The site on cerato-platanin posed an awkward chemical problem. It consisted mostly of loops, where small polar residues and acidic side chains mingled with scattered hydrophobic ones, and a binder had to compensate for the water it stripped from each polar group.

The target sequence: MKFSILPMIASAMAVSISYDPIYAADLSMGSVACSNGDHGLMAQYPTLGEVPGFPNVGGIPDIAGWDSPSCGTCWKVTIPNGNSIFIRGVDSGRGGFNVNPTAFTKLVGSTEAGRVDNVNYVQVDLSNCINGAN

The starting antibody Fv: VH: QVQLVQSGAEVKKPGASVKVSCKASGYTYKNYFMNWMRQAPGQGLEWMGWIVRKNGRTKYADKFQGRVTFTLDTSISTAYMELSRLRSDDTAVYYCAREENFETGNFYWGQGTLVTVSS VL: DVVMTQSPLSLPVTLGQPASISCRSSQSFDSSKRRKEFHWYLQKPGQSPQLLIYKVSNRFSGVPDRFSGSGSGTDFTLKISRVEAEDVGVYYCMQMLALTYTFGQGTKLEIK

Computed backbone of the complex, before any changes:
């Protein structure tokens, strides 16, 4: 009797983190996915700089578009070297993370690379984005 | 669908106040802004400010700060704009307008309320 | 404070001819994807304003393709490739910044 081990094929979705200077303090919250609607943030925070957790904010994978239930959620992002940062989602990341340049620099060390592939991410309690040790 | 129905036209003397109502009906979500705009005869549109339905927070355009007050009665889905110390150059059509969403900048508009201030 | 300056303020046009309306913002737009909070509206006689073009160059649903928008920095343009009778009205540019709305003075388009 031959014993066959079928390989487990796991599809790894490549999630990356990049940065965008648009995520500055004066950005109108009307310009991001988490604007108005039931889950939007702009009623309390008209500009991005007013969002608790700024500058560690940006687009995240779980926000697909306007009024996403994932608006305002907090995520621990870990890059392959083991460094991590907490990012609060305010916008669509178009399948990845796209964050304020200060947050990217804190995570990566500089903006020279432009993006980092194969990041791990997990939702965490909001207090990590607001009161955490970023 | 969202409809905004405003109170009727008013004639006022200089120095008086006016209070315009805007009743909303149709689908609404709690995080909407009610904007107030005006348009003087033969002139362009002018933004006066907004009020947030969820928490009553207001923003007034600098030109109107100190003369305008926005209020809500959420039990009847009605927003109010009160403008005090009226002058002849306050003669205009006053609109309430609510954003559909911010992706496009589209608004739902009230039908307008003509306020005439005659000296 | 942002000031929006339209040109011309009055635009008589022969039916079927092109029309062009300029708008200048006192504050430069960045070239970033999300800071293009610049829109064009048409107010037809007796009606509320209706959206034509959003975020500089995107036609709103139902807007004919003879309407187009372009621009960058401080200078923006609305073009109508062939004016029709239904295009009569007042055209406004508008900028939104920090949930503060600023309209241009309006351009009255009329058929001569």
């Amino acid at each position: 009797m031959k014993f066959s081990i079928l390989p487990m094929i796991a599809s790894a979705m490549a999630v990356s983190i990049s940065y965008d200077p648009i995520y500055a303090a004066d950005l109108s919250m009307g310009s991001v996915a988490c604007s108005n609607g039931d889950h939007g943030l702009m009623a309390q925070y008209p500009t991005l700089g007013e969002v608790p957790g700024f500058p560690n904010v940006g687009g995240i994978p779980d926000i697909a578009g306007w009024d996403s239930p994932s608006c305002g959620t907090c995520w621990k992002v870990t890059i392959p070297n083991g460094n991590s940062i907490f990012i609060r989602g305010v916008d669509s990341g178009r399948g990845g993370f796209n964050v304020n340049p200060t947050a990217f620099t804190k995570l990566v060390g500089s903006t020279e690379a432009g993006r980092v592939d194969n990041v791990n991410y997990v939702q965490v309690d909001l207090s990590n984005c607001i009161n955490g040790a970023n | 669908q969202v409809q905004l129905v405003q109170s009727g036209a008013e004639v006022k003397k200089p120095g008086a106040s006016v209070k315009v109502s805007c009743k909303a009906s149709g689908y609404t979500y709690k995080n909407y802004f009610m904007n107030w705009m005006r348009q003087a005869p033969g002139q362009g549109l002018e933004w006066m400010g907004w009020i947030v339905r969820k928490n009553g927070r207001t923003k007034y355009a600098d030109k109107f700060q100190g003369r305008v007050t926005f209020t809500l009665d959420t039990s009847i889905s009605t927003a109010y704009m009160e403008l005090s110390r009226l002058r002849s150059d306050d003669t205009a059509v006053y609109y309430c307008a609510r954003e559909e969403n911010f992706e496009t900048g589209n608004f739902y508009w009230g039908q307008g309320t003509l306020v005439t201030v005659s000296s | 404070d942002v000031v929006m300056t339209q040109s011309p303020l009055s635009l008589p046009v022969t039916l079927g001819q092109p029309a062009s309306i300029s708008c200048r913002s006192s504050q430069s737009f960045d070239s970033s994807k999300r800071r293009k909070e610049f829109h064009w509206y048409l107010q037809k006689p007796g009606q509320s304003p209706q959206l034509l073009i959003y975020k500089v160059s995107n036609r709103f649903s139902g807007v004919p393709d003879r309407f187009s928008g372009s621009g960058s920095g401080t200078d923006f343009t609305l073009k109508i490739s062939r004016v029709e009778a239904e295009d009569v009205g007042v055209y406004y540019c508008m900028q939104m910044l920090a949930l503060t709305y600023t309209f241009g003075q309006g351009t009255k388009l009329e058929i001569k």

All structures and outcomes here were computed, and none was confirmed by experiment. Numbering runs sequentially along each chain, with binder residues marked heavy or light. The starting design had no reliable pose on the target.

## Variant 1: heavy 29 and 100, light 32

Following heavy tyrosine 29 to serine, heavy glutamate 100 to glycine and light serine 32 to alanine, the binder was predicted to bind far more tightly than the start. A pose emerged in which the heavy Gly100 backbone hydrogen-bonded to target Asn36, heavy Ser29 grazed target Gly37 and Asp38, and light Ala32 made no lasting contact. Smaller side chains may have allowed a closer approach, though no substitution was tested alone. This became the current lead.

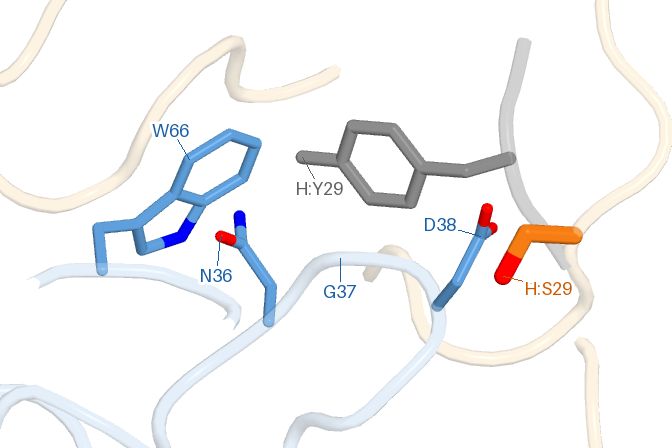
Heavy tyrosine 29 (gray) to serine (orange), with target Asn36, Gly37, Asp38 and Trp66 (blue). Here and below, any dashes link polar atoms that lie close in one sampled model; the description keeps to bonds found in a majority of the models.

## Variant 2: heavy 33 and 102

With heavy phenylalanine 33 to methionine and phenylalanine 102 to threonine, predicted engagement was worse than the current lead's. Heavy Met33 kept target Met42 but lost Ala43. Heavy Thr102 hydrogen-bonded to target Ser35 but gave up Gly30, Asn36 and Met42, apparently a poor exchange.

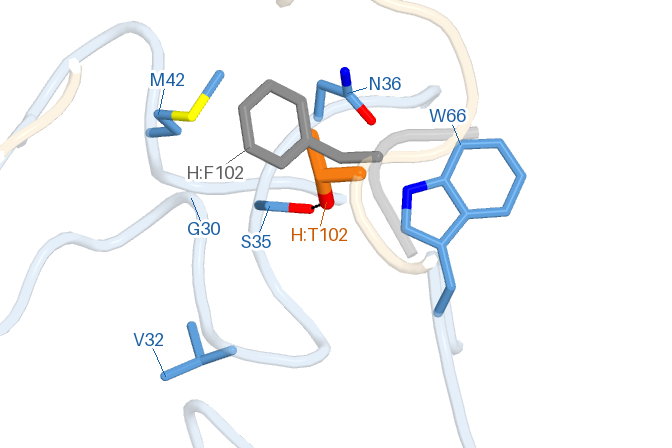
Heavy phenylalanine 102 to threonine, with target Gly30, Ser35, Asn36 and Met42.

## Variant 3: heavy 101

The binder bearing heavy asparagine 101 to aspartate was predicted to bind less tightly. Packing against target Trp66 survived, but heavy Phe102 lost its backbone hydrogen bond to target Asn36, suggesting that the charge disturbed the loop.

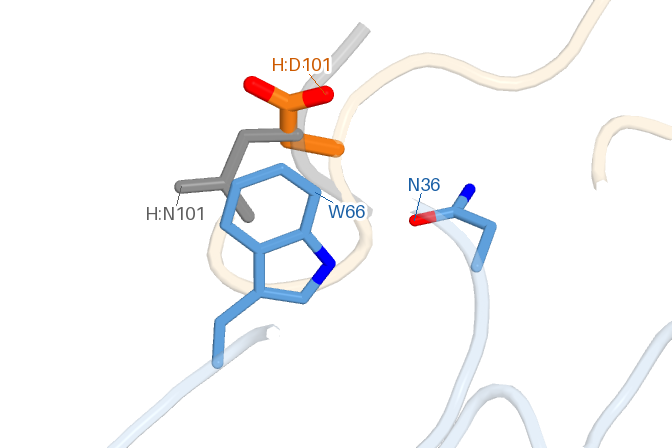
Heavy asparagine 101 to aspartate, with target Asn36 and Trp66.

## Variant 4: heavy 31

With heavy asparagine 31 to aspartate, the modelled binder greatly underperformed the current lead and had no reliable pose. The asparagine had hydrogen-bonded to the backbone of target Gly37 and Asp38 and rested against Ala43. Aspartate's side chain cannot donate a hydrogen bond, and target Asp38 may also have repelled it.

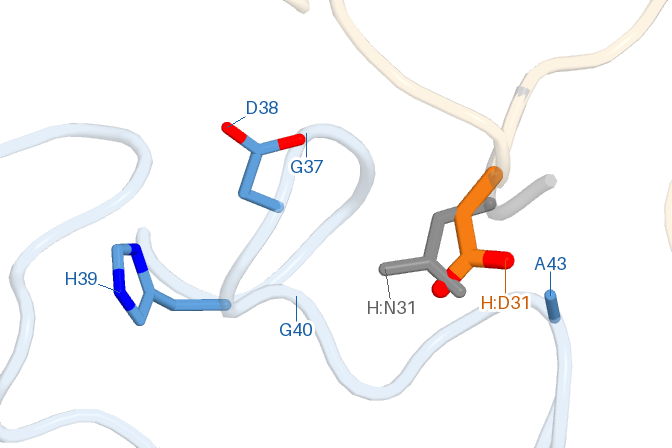
Heavy asparagine 31 to aspartate, with target Gly37, Asp38 and Ala43.

## Variant 5: heavy 32

For heavy tyrosine 32 to isoleucine, predicted binding deteriorated sharply, leaving no convincing pose. The ring had lain against target Asn36 and Gly37, a surface that a shorter, branched side chain probably could not cover.

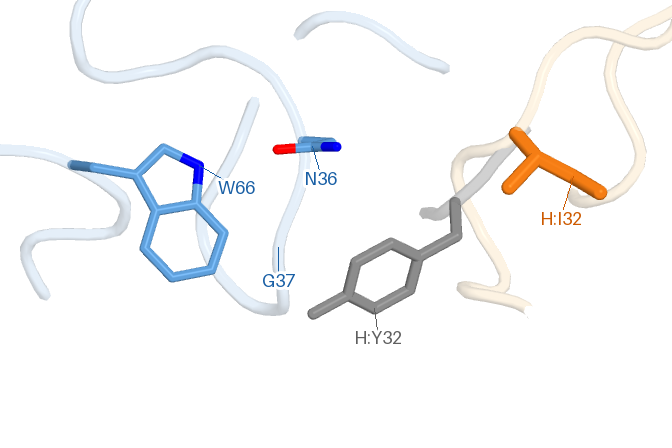
Heavy tyrosine 32 to isoleucine, with target Asn36, Gly37 and Trp66.

## Variant 6: heavy 31

Following heavy asparagine 31 to valine, the binder was expected to bind far less tightly, and its placement became uncertain. Valine could not replace the hydrogen bonds to target Gly37 and Asp38. Since it is neutral, the missing amide seemed a better common explanation than charge.

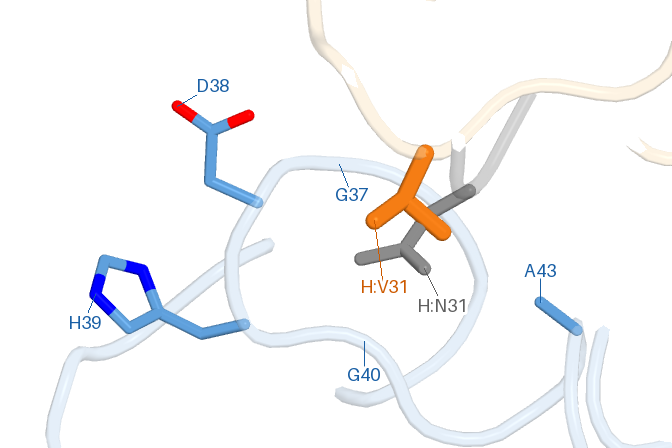
Heavy asparagine 31 to valine, with target Gly37, Asp38 and Ala43.

## Variant 7: heavy 32

With heavy tyrosine 32 to phenylalanine, modelled engagement was worse. The ring still covered target Asn36 and Gly37, and heavy Tyr27 gained a hydrogen bond to target Asp38, so the contacts did not explain the decline. Set beside isoleucine, this suggested that the ring held the pose and the hydroxyl added something more.

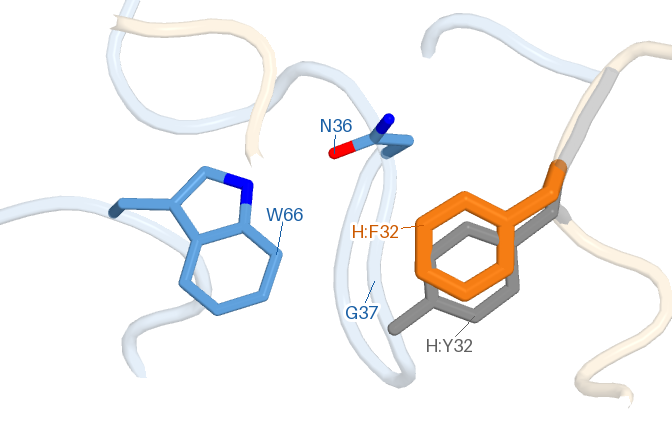
Heavy tyrosine 32 to phenylalanine, with target Asn36, Gly37 and Trp66.

## Variant 8: heavy 57, light 34 and 98

The binder bearing heavy arginine 57 to leucine, light arginine 34 to lysine and light alanine 98 to glycine was predicted to bind far less tightly, with no dependable pose. Heavy Arg57 had lain against target Pro46 and formed a salt bridge with Glu50, whereas the light residues only brushed target Ile22 and Ser28. The bridge was the likeliest loss, though it was not isolated.

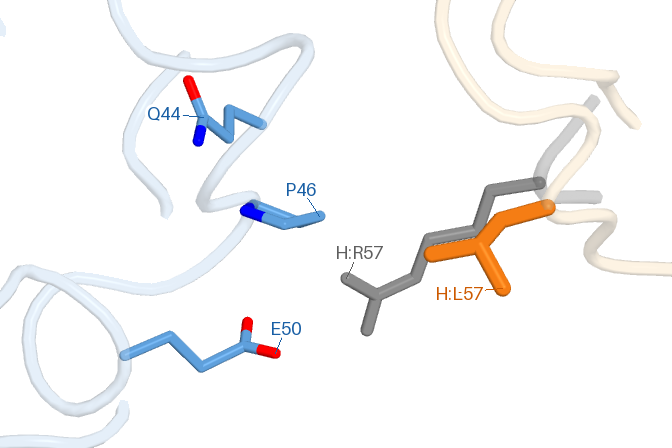
Heavy arginine 57 to leucine, laid onto the earlier pose, with target Gln44, Pro46 and Glu50.

## Variant 9: heavy 31, light 34 and 35

With heavy asparagine 31 to leucine, light arginine 34 to leucine and light arginine 35 to threonine, predicted binding fell far below the current lead's, and no clear pose remained. The heavy Asn31 amide was gone again. So was light Arg35, which had touched target Ile22 and Ser31, hydrogen-bonded to Tyr23 and paired with Asp91. Either loss could have mattered.

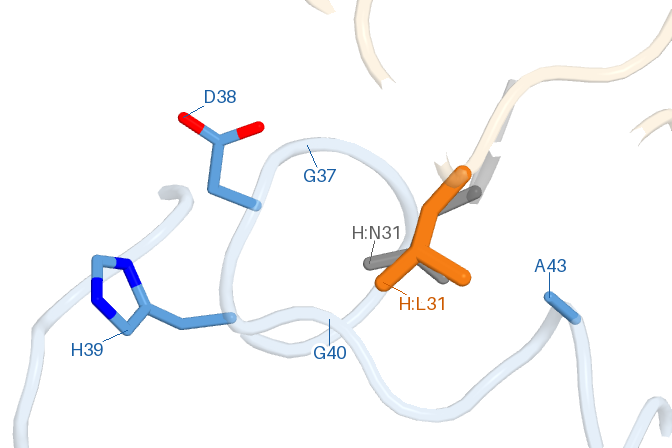
Heavy asparagine 31 to leucine, with target Gly37, Asp38 and Ala43.

## Variant 10: heavy 54, light 31

For heavy lysine 54 to leucine with light serine 31 to tyrosine, predicted binding improved. The lysine had touched target Ala43, and leucine reached Gln44 too, perhaps fitting better without a charge to desolvate. Light 31 made no lasting contact in either form, but light Arg34 gained a salt bridge to target Asp91 and light Glu37 settled against target Ser31, while heavy Phe102 lost packing against target Asn36. Credit could not be divided, and both substitutions entered the current lead.

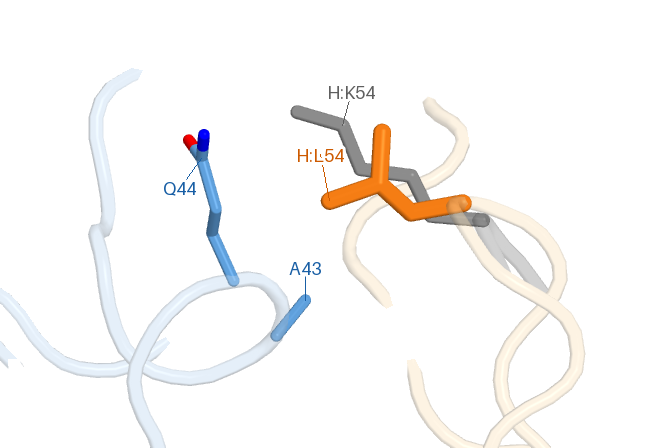
Heavy lysine 54 to leucine, with target Ala43 and Gln44.

## Variant 11: heavy 57 and 102

Following heavy arginine 57 to lysine and phenylalanine 102 to tyrosine, the binder was predicted to bind far less tightly. Lysine kept the charge but lost the bridge to target Glu50, perhaps for lack of reach. Heavy Tyr102 lost target Met42 and the hydrogen bond to Asn36, lying instead along target Gly30 to Ala33, Ser35 and Trp66.

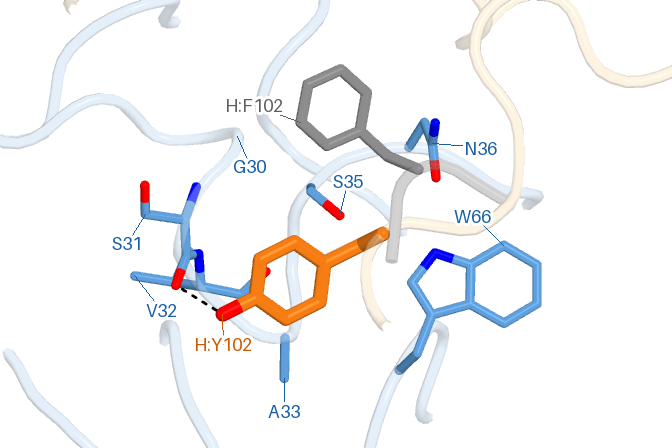
Heavy phenylalanine 102 to tyrosine, with target Gly30 to Ala33, Ser35 and Trp66.

## Variant 12: heavy 55 and 101, light 35

With heavy asparagines 55 and 101 to threonine and light arginine 35 to asparagine, computed engagement was far worse. The threonines lost hydrogen bonds to the target's Ala43 backbone and Trp66 respectively, and heavy Phe102 lost its bond to target Asn36. Light 35 made only glancing contact before and after, so the heavy changes seemed more important.

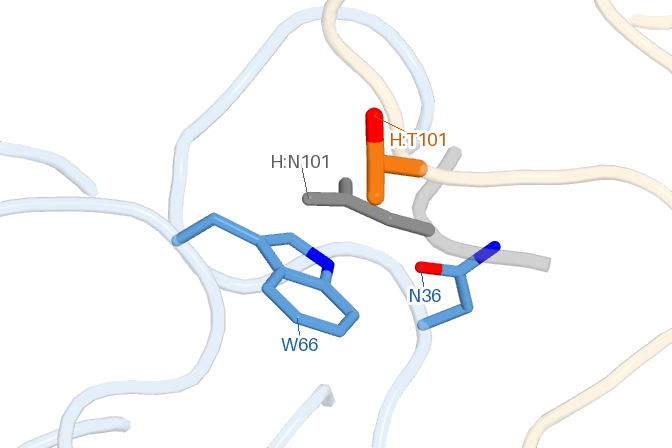
Heavy asparagine 101 to threonine, with target Asn36 and Trp66.

## Variant 13: heavy 101

Bearing heavy asparagine 101 to aspartate, the updated binder was predicted to bind far less tightly. In the current lead this asparagine now hydrogen-bonded to target Trp66. Aspartate lost that bond as well as the one from heavy Phe102 to target Asn36, which may explain the larger penalty this time.

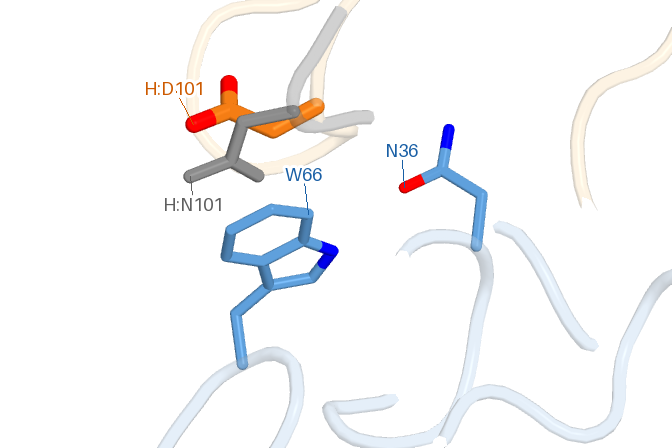
Heavy asparagine 101 to aspartate, with target Asn36 and Trp66.

## Variant 14: heavy 53

With heavy arginine 53 to proline, the binder was predicted to outbind the current lead, and replaced it. Neither residue touched the target consistently, so contacts offered no explanation. Proline may have stiffened the loop carrying heavy Leu54, Asn55 and Arg57.

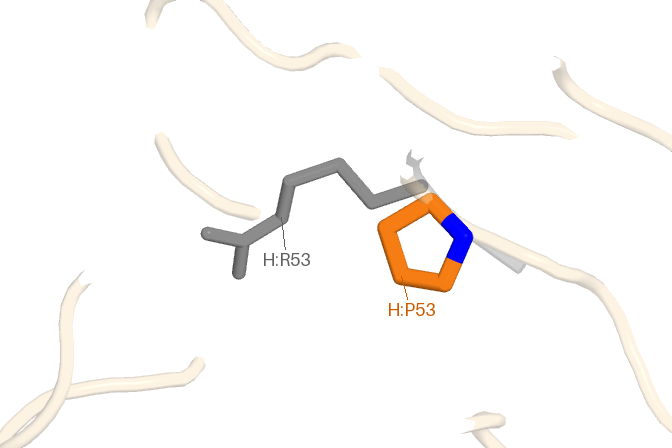
Heavy arginine 53 to proline, with no target residue near enough to draw.

## Variant 15: heavy 102, light 99

For heavy phenylalanine 102 to tyrosine with light leucine 99 to glycine, predicted binding deteriorated greatly and the pose shifted. Tyrosine again abandoned target Met42 and Asn36. Light Leu99 had covered target Met42 and Pro46, whereas glycine merely grazed Ser28. Removing two hydrophobic partners of target Met42 plausibly let the binder slide.

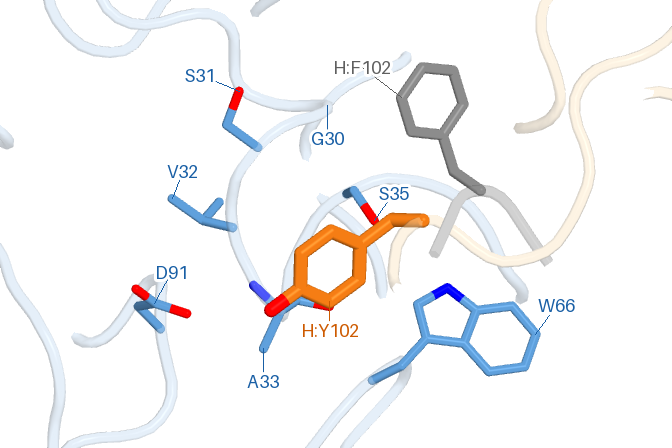
Heavy phenylalanine 102 to tyrosine, with target Gly30 to Ala33, Ser35 and Trp66.

## Variant 16: heavy 101 and 103, light 31

Following heavy asparagine 101 to aspartate, heavy glutamate 103 to leucine and light tyrosine 31 to phenylalanine, the binder was expected to bind less tightly. Aspartate again lost the hydrogen bond to target Trp66. Heavy 103 left that tryptophan for target Gly30, Asn36 and Met42, while heavy Phe102 moved onto it, an exchange that may have softened the penalty. Light 31 still made no lasting contact.

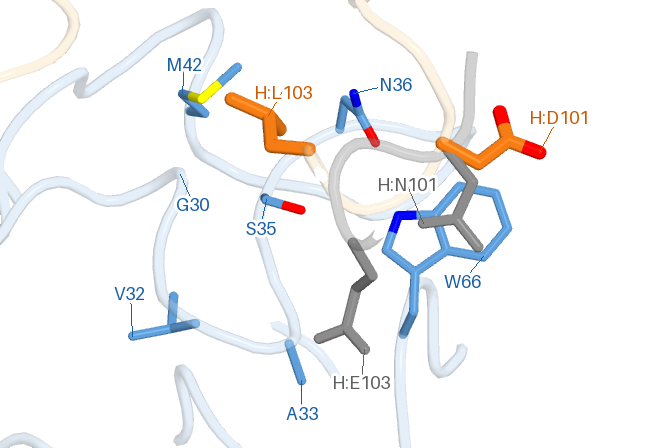
Heavy glutamate 103 to leucine and asparagine 101 to aspartate, with target Gly30, Asn36, Met42 and Trp66.

## Variant 17: heavy 57

With heavy arginine 57 to methionine, predicted engagement was far worse. Methionine preserved packing against target Pro46 but could not pair with Glu50, and light Arg34 also lost its bridge to target Asp91. This single substitution supported what leucine and lysine had suggested, that the position needed its salt bridge.

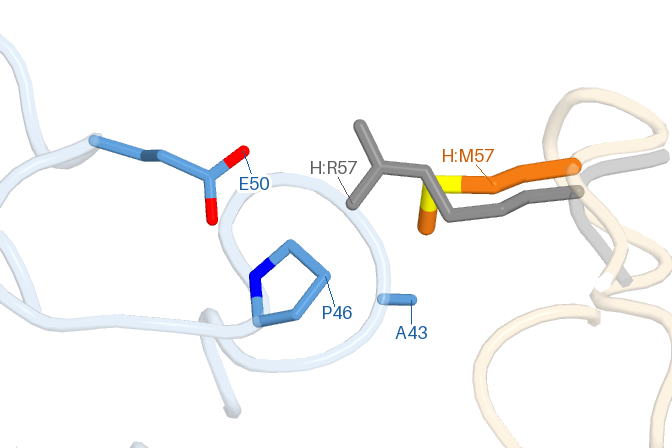
Heavy arginine 57 to methionine, with target Ala43, Pro46 and Glu50.

## What the predictions favored

The best design was variant 14, which also carried the substitutions of variants 1 and 10. It had a confidently modelled interface and was predicted to bind far better than the start.

Its sequence: VH: QVQLVQSGAEVKKPGASVKVSCKASGYTSKNYFMNWMRQAPGQGLEWMGWIVPLNGRTKYADKFQGRVTFTLDTSISTAYMELSRLRSDDTAVYYCAREGNFETGNFYWGQGTLVTVSS VL: DVVMTQSPLSLPVTLGQPASISCRSSQSFDYAKRRKEFHWYLQKPGQSPQLLIYKVSNRFSGVPDRFSGSGSGTDFTLKISRVEAEDVGVYYCMQMLALTYTFGQGTKLEIK

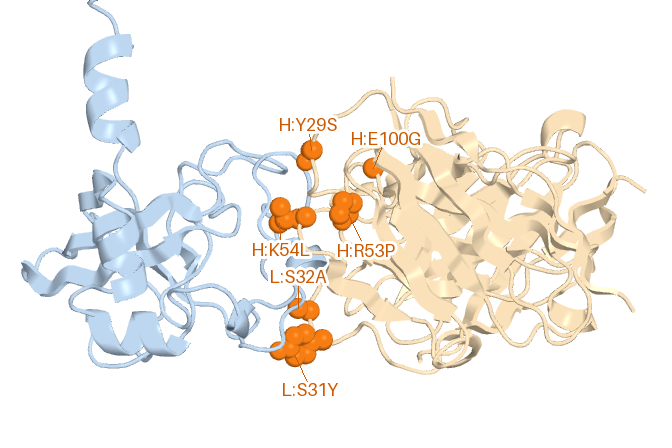
The final complex, with the target pale blue, the binder pale orange and side chains differing from the start as orange spheres.

The predictions favored neutral amides facing the target's loops: heavy Asn31 at the backbone of target Gly37 and Asp38, heavy Asn101 at target Trp66 and, less certainly, heavy Asn55 at the target Ala43 backbone. Target Asn36 was best served by a tyrosine at heavy 32 and backbone hydrogen bonds from heavy Gly100 and Phe102.

Around target Met42, Ala43 and Pro46, they favored hydrophobic cover from heavy Phe33, Leu54 and Phe102 and light Leu99, although these were only varied in combination. Positive charge suited places where it could pair, above all heavy Arg57 with target Glu50, and probably light Arg34 with target Asp91. Proline was preferred at heavy 53, just outside the contacts.

The changes to avoid were replacing heavy Asn31, Tyr32 or Arg57, even conservatively, placing aspartate at heavy 101, and probably putting a hydroxyl-bearing side chain at heavy 102.